# Side-chain swaps in a minibinder against MraZ

The target was the bacterial transcriptional regulator MraZ.

Target sequence: MAKSGEKWRVIKNMFIGQYEHSIDEKGRLAFPAKFRKDLQAGAVVTKGLDGCLFVFPKAKFKQMADSISRLPYTKSAARLYSRLILSNAGEIEFDKQGRVHIPPYLKSHAKLKKTAVICGLYDRIEIWSDKNWEEVSRKVSQEAGEVVEELSAIEI

Starting minibinder sequence: SLDRENLEEAFFYISFLFMTIFLEDHSEKAVKLISRSVYRKIKKLGLNEKNKNIVVEVLEDLFEVFGVPESIIKKQVKLADEEYKAQ

Modelled complex:
């Protein structure tokens, strides 16, 4: 969240671009150097939408986790929300070669095998299997057309 | 089963919207956008009436947990439901 006035001194993360990297026999995945710079203070991987993984800088994830922790856990909806977001998250660290070990349950969720596509979405990173990325990339053009039609129908 | 997978997909979708949109914007416009997005997801998943009602209940409960006034929740969810049924 942006801070007002002269108190805002943190450079916001900017992740852009698409990179294909292999997953080694130990299940490690190299990250692009451009992305690693903004993740040196720590990173969190979690389940993402559409069968991918989300990766956040640790500070960003902590901000989200703090807001979740304030919800009344005596409400079932708050517990469902917390479990879906927090229990599926894992901290990751880069080794000296800039690789990370993705927890097995997350590799299974994203169906990661020998290759992964790592793409930047400004304030987060997504990790996709190459197969799932090919499918979602094809659908992006379709969904853009559908969104334009839906926005026209919603229009005021 | 497919039904369970679709319900879990819808619940995760709602959670993601709250994590992203409601982290920064609690306005009635955000309530409107989230409600409409959830109904579109319900349609894409082909949920039956029972499962749709379960998902909508979770959506309304989460709005309440985040402190959205009941009048706003009922208004915007009703509007989204009407749009969904008219499709």
């Amino acid at each position: 969240m942006a801070k007002s006035g002269e108190k805002w001194r943190v450079i916001k993360n900017m992740f852009i671009g698409q990179y294909e990297h292999s997953i080694d026999e130990k299940g490690r995945l190299a990250f692009p150097a451009k992305f690693r710079k903004d993740l040196q203070a720590g990173a969190v991987v979690t389940k993402g939408l559409d069968g991918c993984l989300f990766v956040f800088p640790k500070a960003k994830f902590k901000q989200m986790a703090d807001s979740i922790s304030r919800l009344p856990y005596t409400k079932s909806a708050a517990r469902l929300y917390s479990r879906l977001i927090l229990s599926n998250a894992g901290e990751i660290e880069f080794d000296k070669q800039g690789r990370v070990h993705i927890p097995p349950y997350l590799k299974s969720h994203a169906k990661l095998k020998k290759t992964a596509v790592i793409c930047g979405l400004y304030d987060r990173i997504e990790i996709w299997s190459d197969k799932n990325w090919e499918e979602v990339s094809r659908k992006v053009s379709q969904e853009a057309g559908e969104v334009v039609e839906e926005l026209s129908a919603i229009e005021i | 089963s497919l039904d369970r997978e679709n319900l879990e997909e819808a619940f995760f979708y709602i959670s993601f919207l709250f994590m992203t949109i409601f982290l920064e914007d609690h306005s009635e416009k955000a309530v409107k956008l989230i409600s409409r997005s959830v109904y579109r997801k319900i349609k894409k998943l082909g949920l039956n009436e029972k499962n749709k009602n379960i998902v909508v209940e979770v959506l309304e409960d989460l709005f309440e947990v985040f402190g959205v006034p009941e009048s706003i929740i009922k208004k915007q969810v009703k509007l989204a439901d009407e749009e969904y049924k008219a499709q």

Every structure and binding outcome here came from prediction, and none was measured.

## 1. R36M

The first mutant, R36M, left computed binding about the same. Arg36, in the binder's second helix, had no steady contact with MraZ, and methionine found none either. Removing a positive charge probably mattered little because neither side chain engaged the target. The starting design remained the incumbent, the best design so far.

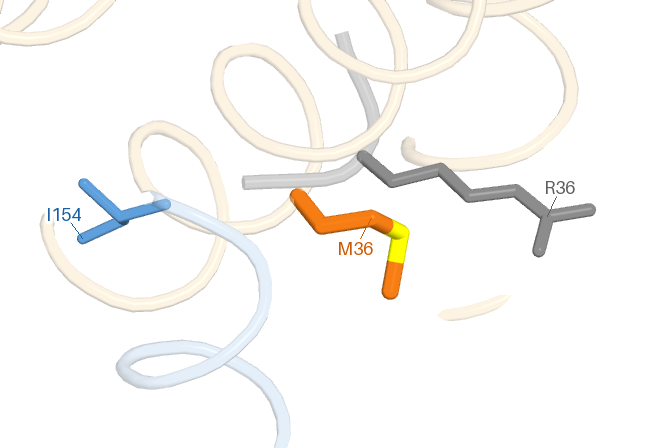
R36M near target Ile154, with the old side chain in gray, the new one in orange and the target in blue. The close-ups each come from a single predicted structure, whose polar contacts are dashed; some don't hold up in repeat predictions, and the text doesn't count them.

## 2. E9D+F12D+E24L

The triple swap E9D+F12D+E24L was predicted to destabilize the complex. All three positions lay in the binder's first helix. Glu9 had sat near the like-charged target Asp50, Phe12 had rested against target Lys47 and Leu84, and Glu24 had made no lasting contact.

The mutant could not be placed on MraZ with confidence, so its new contacts were unknown. Aspartate is short, charged and costly to bury, which made the loss of the Phe12 ring a plausible cause, although the swaps were not separated. None was kept.

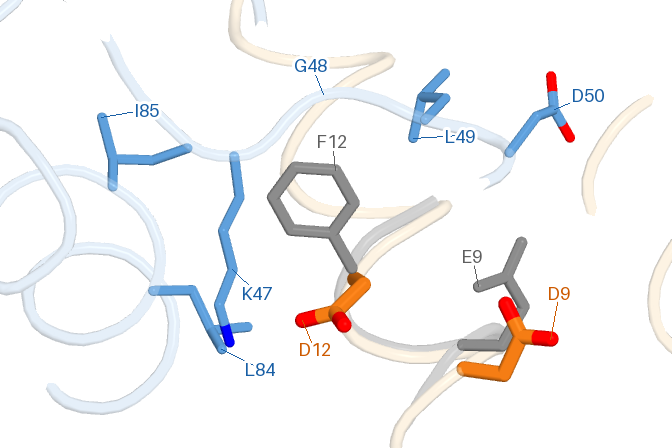
F12D and E9D, shown with target Lys47, Leu49, Asp50, Leu84 and Ile85.

## 3. F11L

With F11L, computed binding went up by a large margin. In the binder's first helix, Phe11 had touched only target Leu80. Leu11 nestled against Leu80, Tyr81 and Leu84, neighbors on one face of a target helix.

The binder also shifted as a whole. Its Glu8 reached target Leu84, its Phe12 reached Ile85, and its Ser15 traded packing against Tyr81 for a backbone hydrogen bond to that residue. Binder Phe18 lost its contact with Tyr81, and Met19 lost its backbone hydrogen bond there. A smaller, branched hydrophobic side chain probably fitted this surface better than a rigid ring and let the helix settle differently. This mutant became the incumbent.

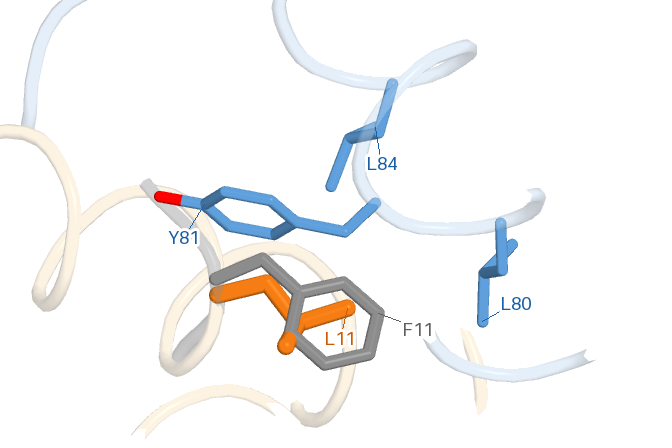
F11L with target Leu80, Tyr81 and Leu84, the old binder overlaid on the new pose.

## 4. F12Y

Computed binding went down with F12Y. Binder Phe12 had lain against target Lys47, Leu84 and Ile85. Tyrosine, which adds a hydroxyl to the same ring, hydrogen-bonded to the backbone of Lys47 and touched Leu49, keeping Lys47 and Leu84 but leaving Ile85.

The pose moved too. Binder Ser15 gained packing against target Tyr81 and Leu84, and Phe16 reached Phe56, but Leu11 came away from Leu80 and Tyr81, and Glu8 from Leu84. In this background, the new hydrogen bond apparently did not repay the disturbance around Leu11. The incumbent kept Phe12.

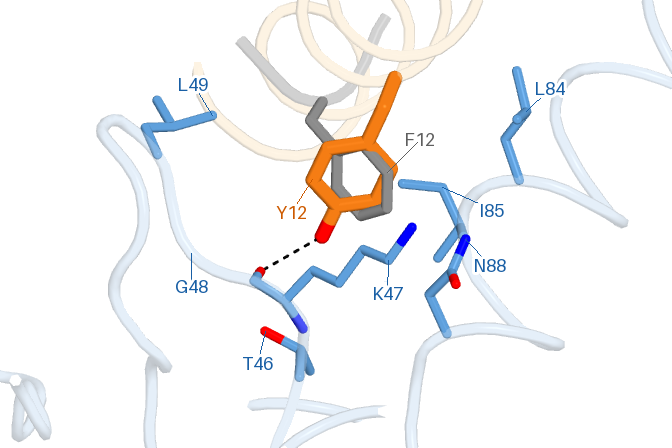
F12Y among target Lys47, Leu49, Leu84, Ile85 and Asn88.

## 5. L7F

L7F was predicted to make little difference to the complex's stability. Leu7, in the binder's first helix, had only grazed target Leu80, and the larger phenylalanine made full contact with it. Meanwhile binder Leu11 lost Leu80 and gained a backbone hydrogen bond to Tyr81. One binder residue seemed simply to have taken over from another, and the swap was dropped.

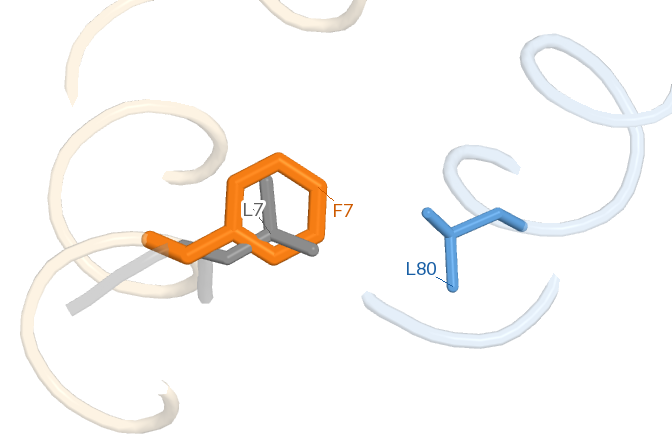
L7F beside target Leu80.

## 6. F16I+F18V+I54V

The combination F16I+F18V+I54V was predicted to destabilize the complex severely. In the binder's first helix, Phe16 had covered target Leu49, Phe54 and Arg124, and isoleucine no longer reached Arg124. Phe18 had touched target Met64, whereas valine met Tyr81. In the third helix, valine lost the faint contact that Ile54 had made with target Ala77 and Leu80.

The binder slid, its Phe12 gaining target Leu49 and its Ser15 gaining Tyr81 and Leu84. As in the fourth mutant, Leu11 left Leu80 and Tyr81, and Glu8 left Leu84. Replacing two broad rings with smaller, beta-branched side chains, which also suit helices less well, may have unseated the first helix. No single swap could be blamed, and the incumbent stood.

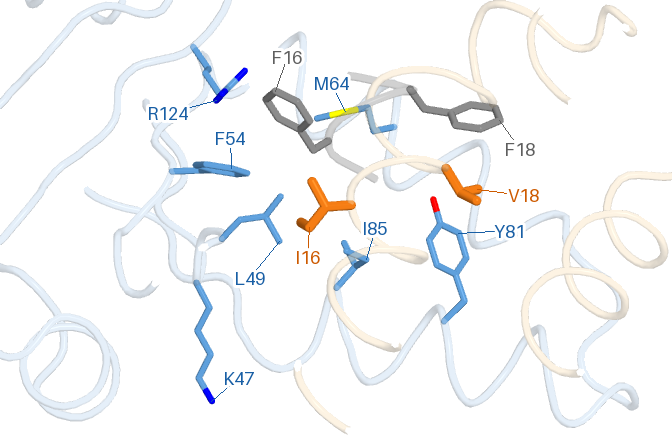
F16I and F18V, with target Leu49, Phe54, Met64, Tyr81 and Arg124 among the residues drawn.

## 7. L2Q+F12Y+D61L

Together, L2Q+F12Y+D61L were predicted to stabilize the complex. Binder position 2 had no steady target contact before or after. Tyr12 retained the contacts of Phe12 with target Lys47, Leu84 and Ile85, and added a hydrogen bond to the backbone of Leu84. In the binder's third helix, Leu61 lay against the target loop residues Pro72 and Lys75, as aspartate had, but without the salt bridge to Lys75. Binder Glu57 also lost its salt bridge to Lys75, while Val65 gained a backbone hydrogen bond to target Arg70.

F12Y alone had lowered computed binding, but here the tyrosine found a different hydrogen-bond partner and Leu11 held its place. Its effect therefore seemed to depend on the accompanying swaps, and the gain could not be assigned to any one of them. All three joined F11L in the new incumbent.

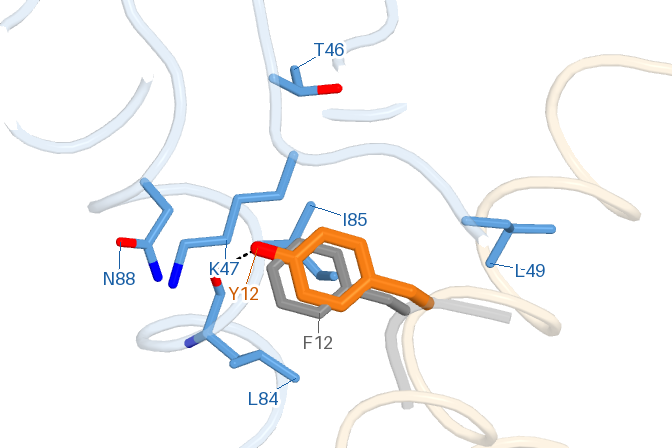
F12Y with target Lys47, Leu49, Leu84, Ile85 and Asn88.

## 8. E9D+S15D+M19Q

Computed binding held roughly steady under E9D+S15D+M19Q, all in the binder's first helix. The shorter Asp9 was no longer close to target Asp50. Asp15 kept the backbone hydrogen bond to target Tyr81, lost the one made by the serine side chain, and touched Ile85. Met19 had lain among target Phe56, Lys60, Phe61 and Met64. Glutamine retained Phe56, Met64 and a backbone hydrogen bond to Lys60, but stopped packing against Lys60 and Phe61. Binder Leu23 also left Lys60.

Relief of charge repulsion may have offset the thinner packing, or each change may have been minor. The incumbent was unchanged.

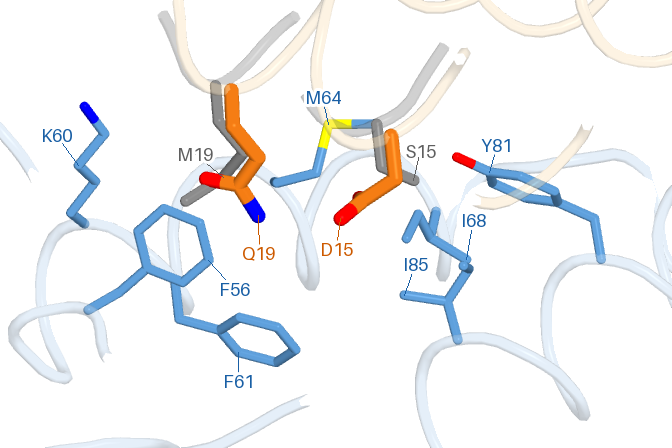
M19Q and S15D with target Phe56, Lys60, Phe61, Met64, Tyr81 and Ile85.

## 9. Q2L

Reverting position 2 with Q2L had no clear effect on computed binding. Neither residue, at the start of the binder's first helix, held any contact with MraZ. This suggested that L2Q had contributed little to the seventh mutant's gain. Gln2 stayed.

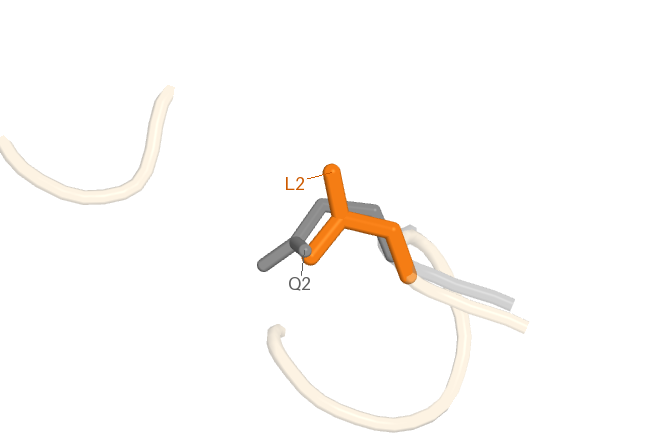
Q2L, with no target residue near enough to be drawn.

## 10. I54V

On its own, I54V was predicted to be neutral. Valine is one carbon smaller than isoleucine, and both merely brushed target Ala77 and Leu80 from the binder's third helix. That pointed to the phenylalanine swaps as the likelier source of the sixth mutant's loss, though the background had since changed. The incumbent retained Ile54.

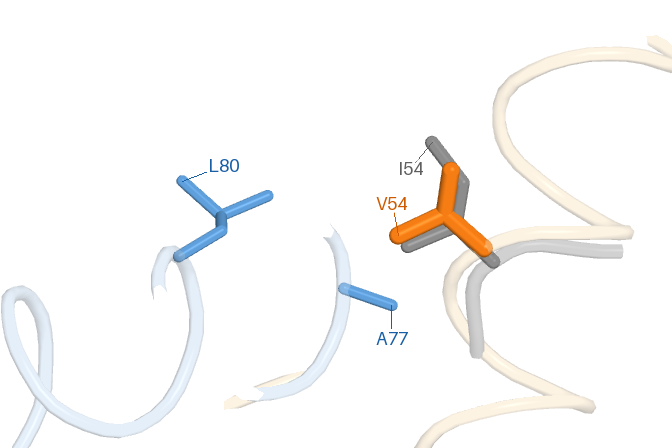
I54V near target Ala77 and Leu80.

## 11. L61S

L61S left the predicted stability of the complex much as it was. Binder Leu61 had leaned on target Pro72 and Lys75, while the small, polar serine only skimmed Leu71 and Pro72. Leucine's packing against this loop thus appeared dispensable. If D61L had helped earlier, removing the aspartate may have mattered more than adding leucine, although the contacts did not show why. Leu61 was retained.

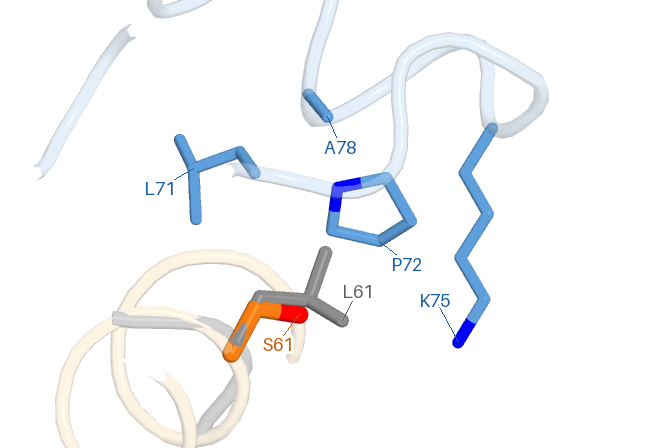
L61S beside target Leu71, Pro72, Lys75 and Ala78.

## 12. M19Y

Computed binding went neither clearly up nor down with M19Y. In the binder's first helix, tyrosine kept methionine's packing against target Phe56 and Lys60, but gave up Phe61, Met64 and the backbone hydrogen bond to Lys60. It instead hydrogen-bonded to the backbone of target Asp123. Taken with the earlier glutamine, this suggested a site that accepted several fairly long side chains. Met19 remained.

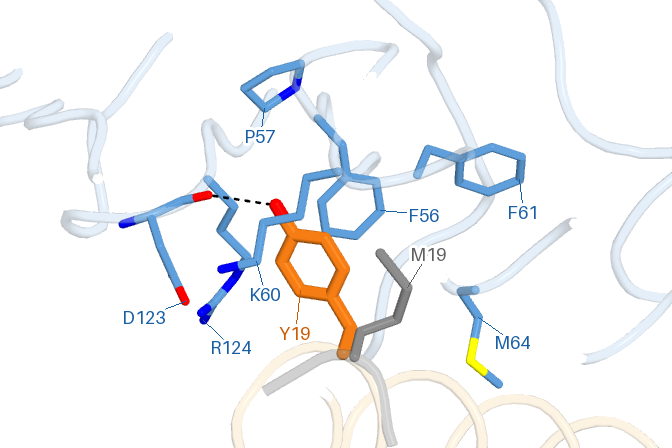
M19Y with target Phe56, Lys60, Phe61, Met64, Asp123 and Arg124.

## 13. V65A

V65A was predicted to leave the complex about as stable as before. Val65, in the binder's third helix, had touched target Ser67, Arg70 and Leu71. Alanine lost that packing but preserved the backbone hydrogen bond to Arg70, which needs no particular side chain. The packing may have been worth little, or alanine's preference for helices may have compensated. The swap was not adopted.

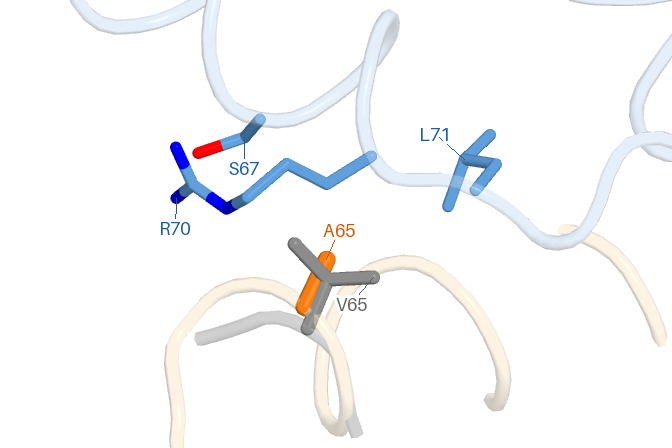
V65A beside target Ser67, Arg70 and Leu71.

## 14. L11V+R36W+E57I

For L11V+R36W+E57I, computed binding went down. Binder Val11 still touched target Tyr81 and Leu84 but fell short of Leu80. In the second helix, Trp36 reached target Ala153 and Ile154, where arginine had made no steady contact. In the third, Ile57 met target Ala77 just as glutamate had. Binder Tyr12 gained a hydrogen bond to target Asn88, and Ser15 lost its backbone hydrogen bond to Tyr81.

Valine may have been too short to seat the first helix well. That remained an inference, since three swaps came together and Leu11 had lost Leu80 without a predicted penalty when Phe7 covered it. All three were discarded.

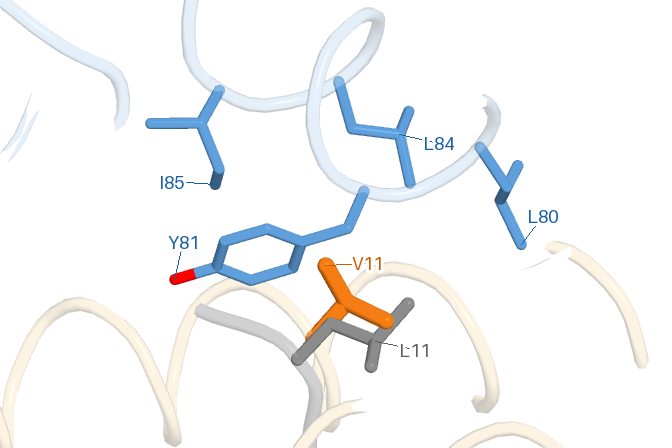
L11V with target Leu80, Tyr81, Leu84 and Ile85.

## 15. E57K

The charge reversal E57K produced no clear change in computed binding. Lysine kept the contact with target Ala77 from the binder's third helix, while bringing a positive charge near target Lys75. The incumbent's Glu57 had no salt bridge left to lose, and flexible lysines can often ease repulsion by turning toward solvent. Glu57 stayed.

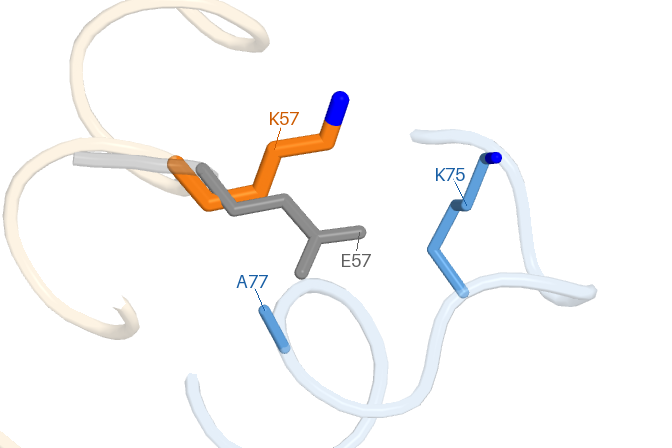
E57K near target Lys75 and Ala77.

## The final design

The best design overall was the seventh mutant, L2Q+F11L+F12Y+D61L relative to the start. Its modelled interface was confident, and its computed binding was far above that of the starting design.

Final sequence: SQDRENLEEALYYISFLFMTIFLEDHSEKAVKLISRSVYRKIKKLGLNEKNKNIVVEVLELLFEVFGVPESIIKKQVKLADEEYKAQ

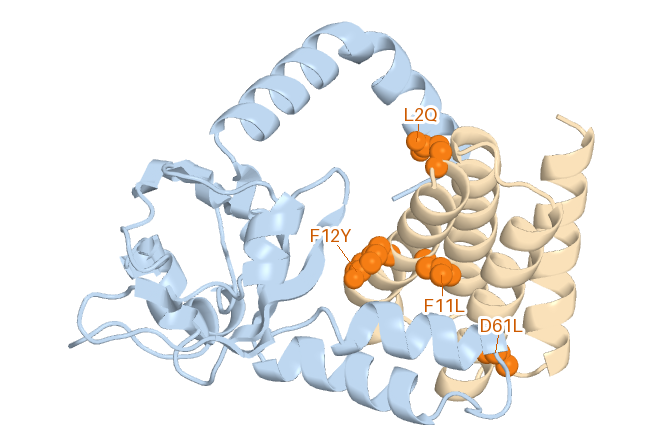
The final complex, with the target in pale blue, the binder in pale orange and the side chains that differ from the start as orange spheres.

## What MraZ wanted from a binder

The predictions favored a first helix seated closely against target Leu80, Tyr81, Leu84 and Ile85. Leucine at binder position 11 gave the clearest gain, far outperforming phenylalanine, while valine appeared only in a mutant with lower computed binding. An aromatic residue at position 12 lay against target Lys47 and Leu84, with tyrosine favored only in combination with other swaps. The predictions also supported keeping Phe16 against target Leu49 and Phe54, and Phe18 against Met64, though these two were only changed together.

The third helix added contacts through binder Val58 and Leu62 at target Tyr81, neither of which was varied. Positions 54, 57, 61 and 65 tolerated smaller or differently charged side chains, and position 19 accepted methionine, glutamine or tyrosine.

The predictions argued against shrinking the first helix's aromatic residues, probably against an acid at position 12, and against shifts that pulled Leu11 off both Leu80 and Tyr81. An added hydrogen bond or peripheral contact did not by itself ensure higher computed binding.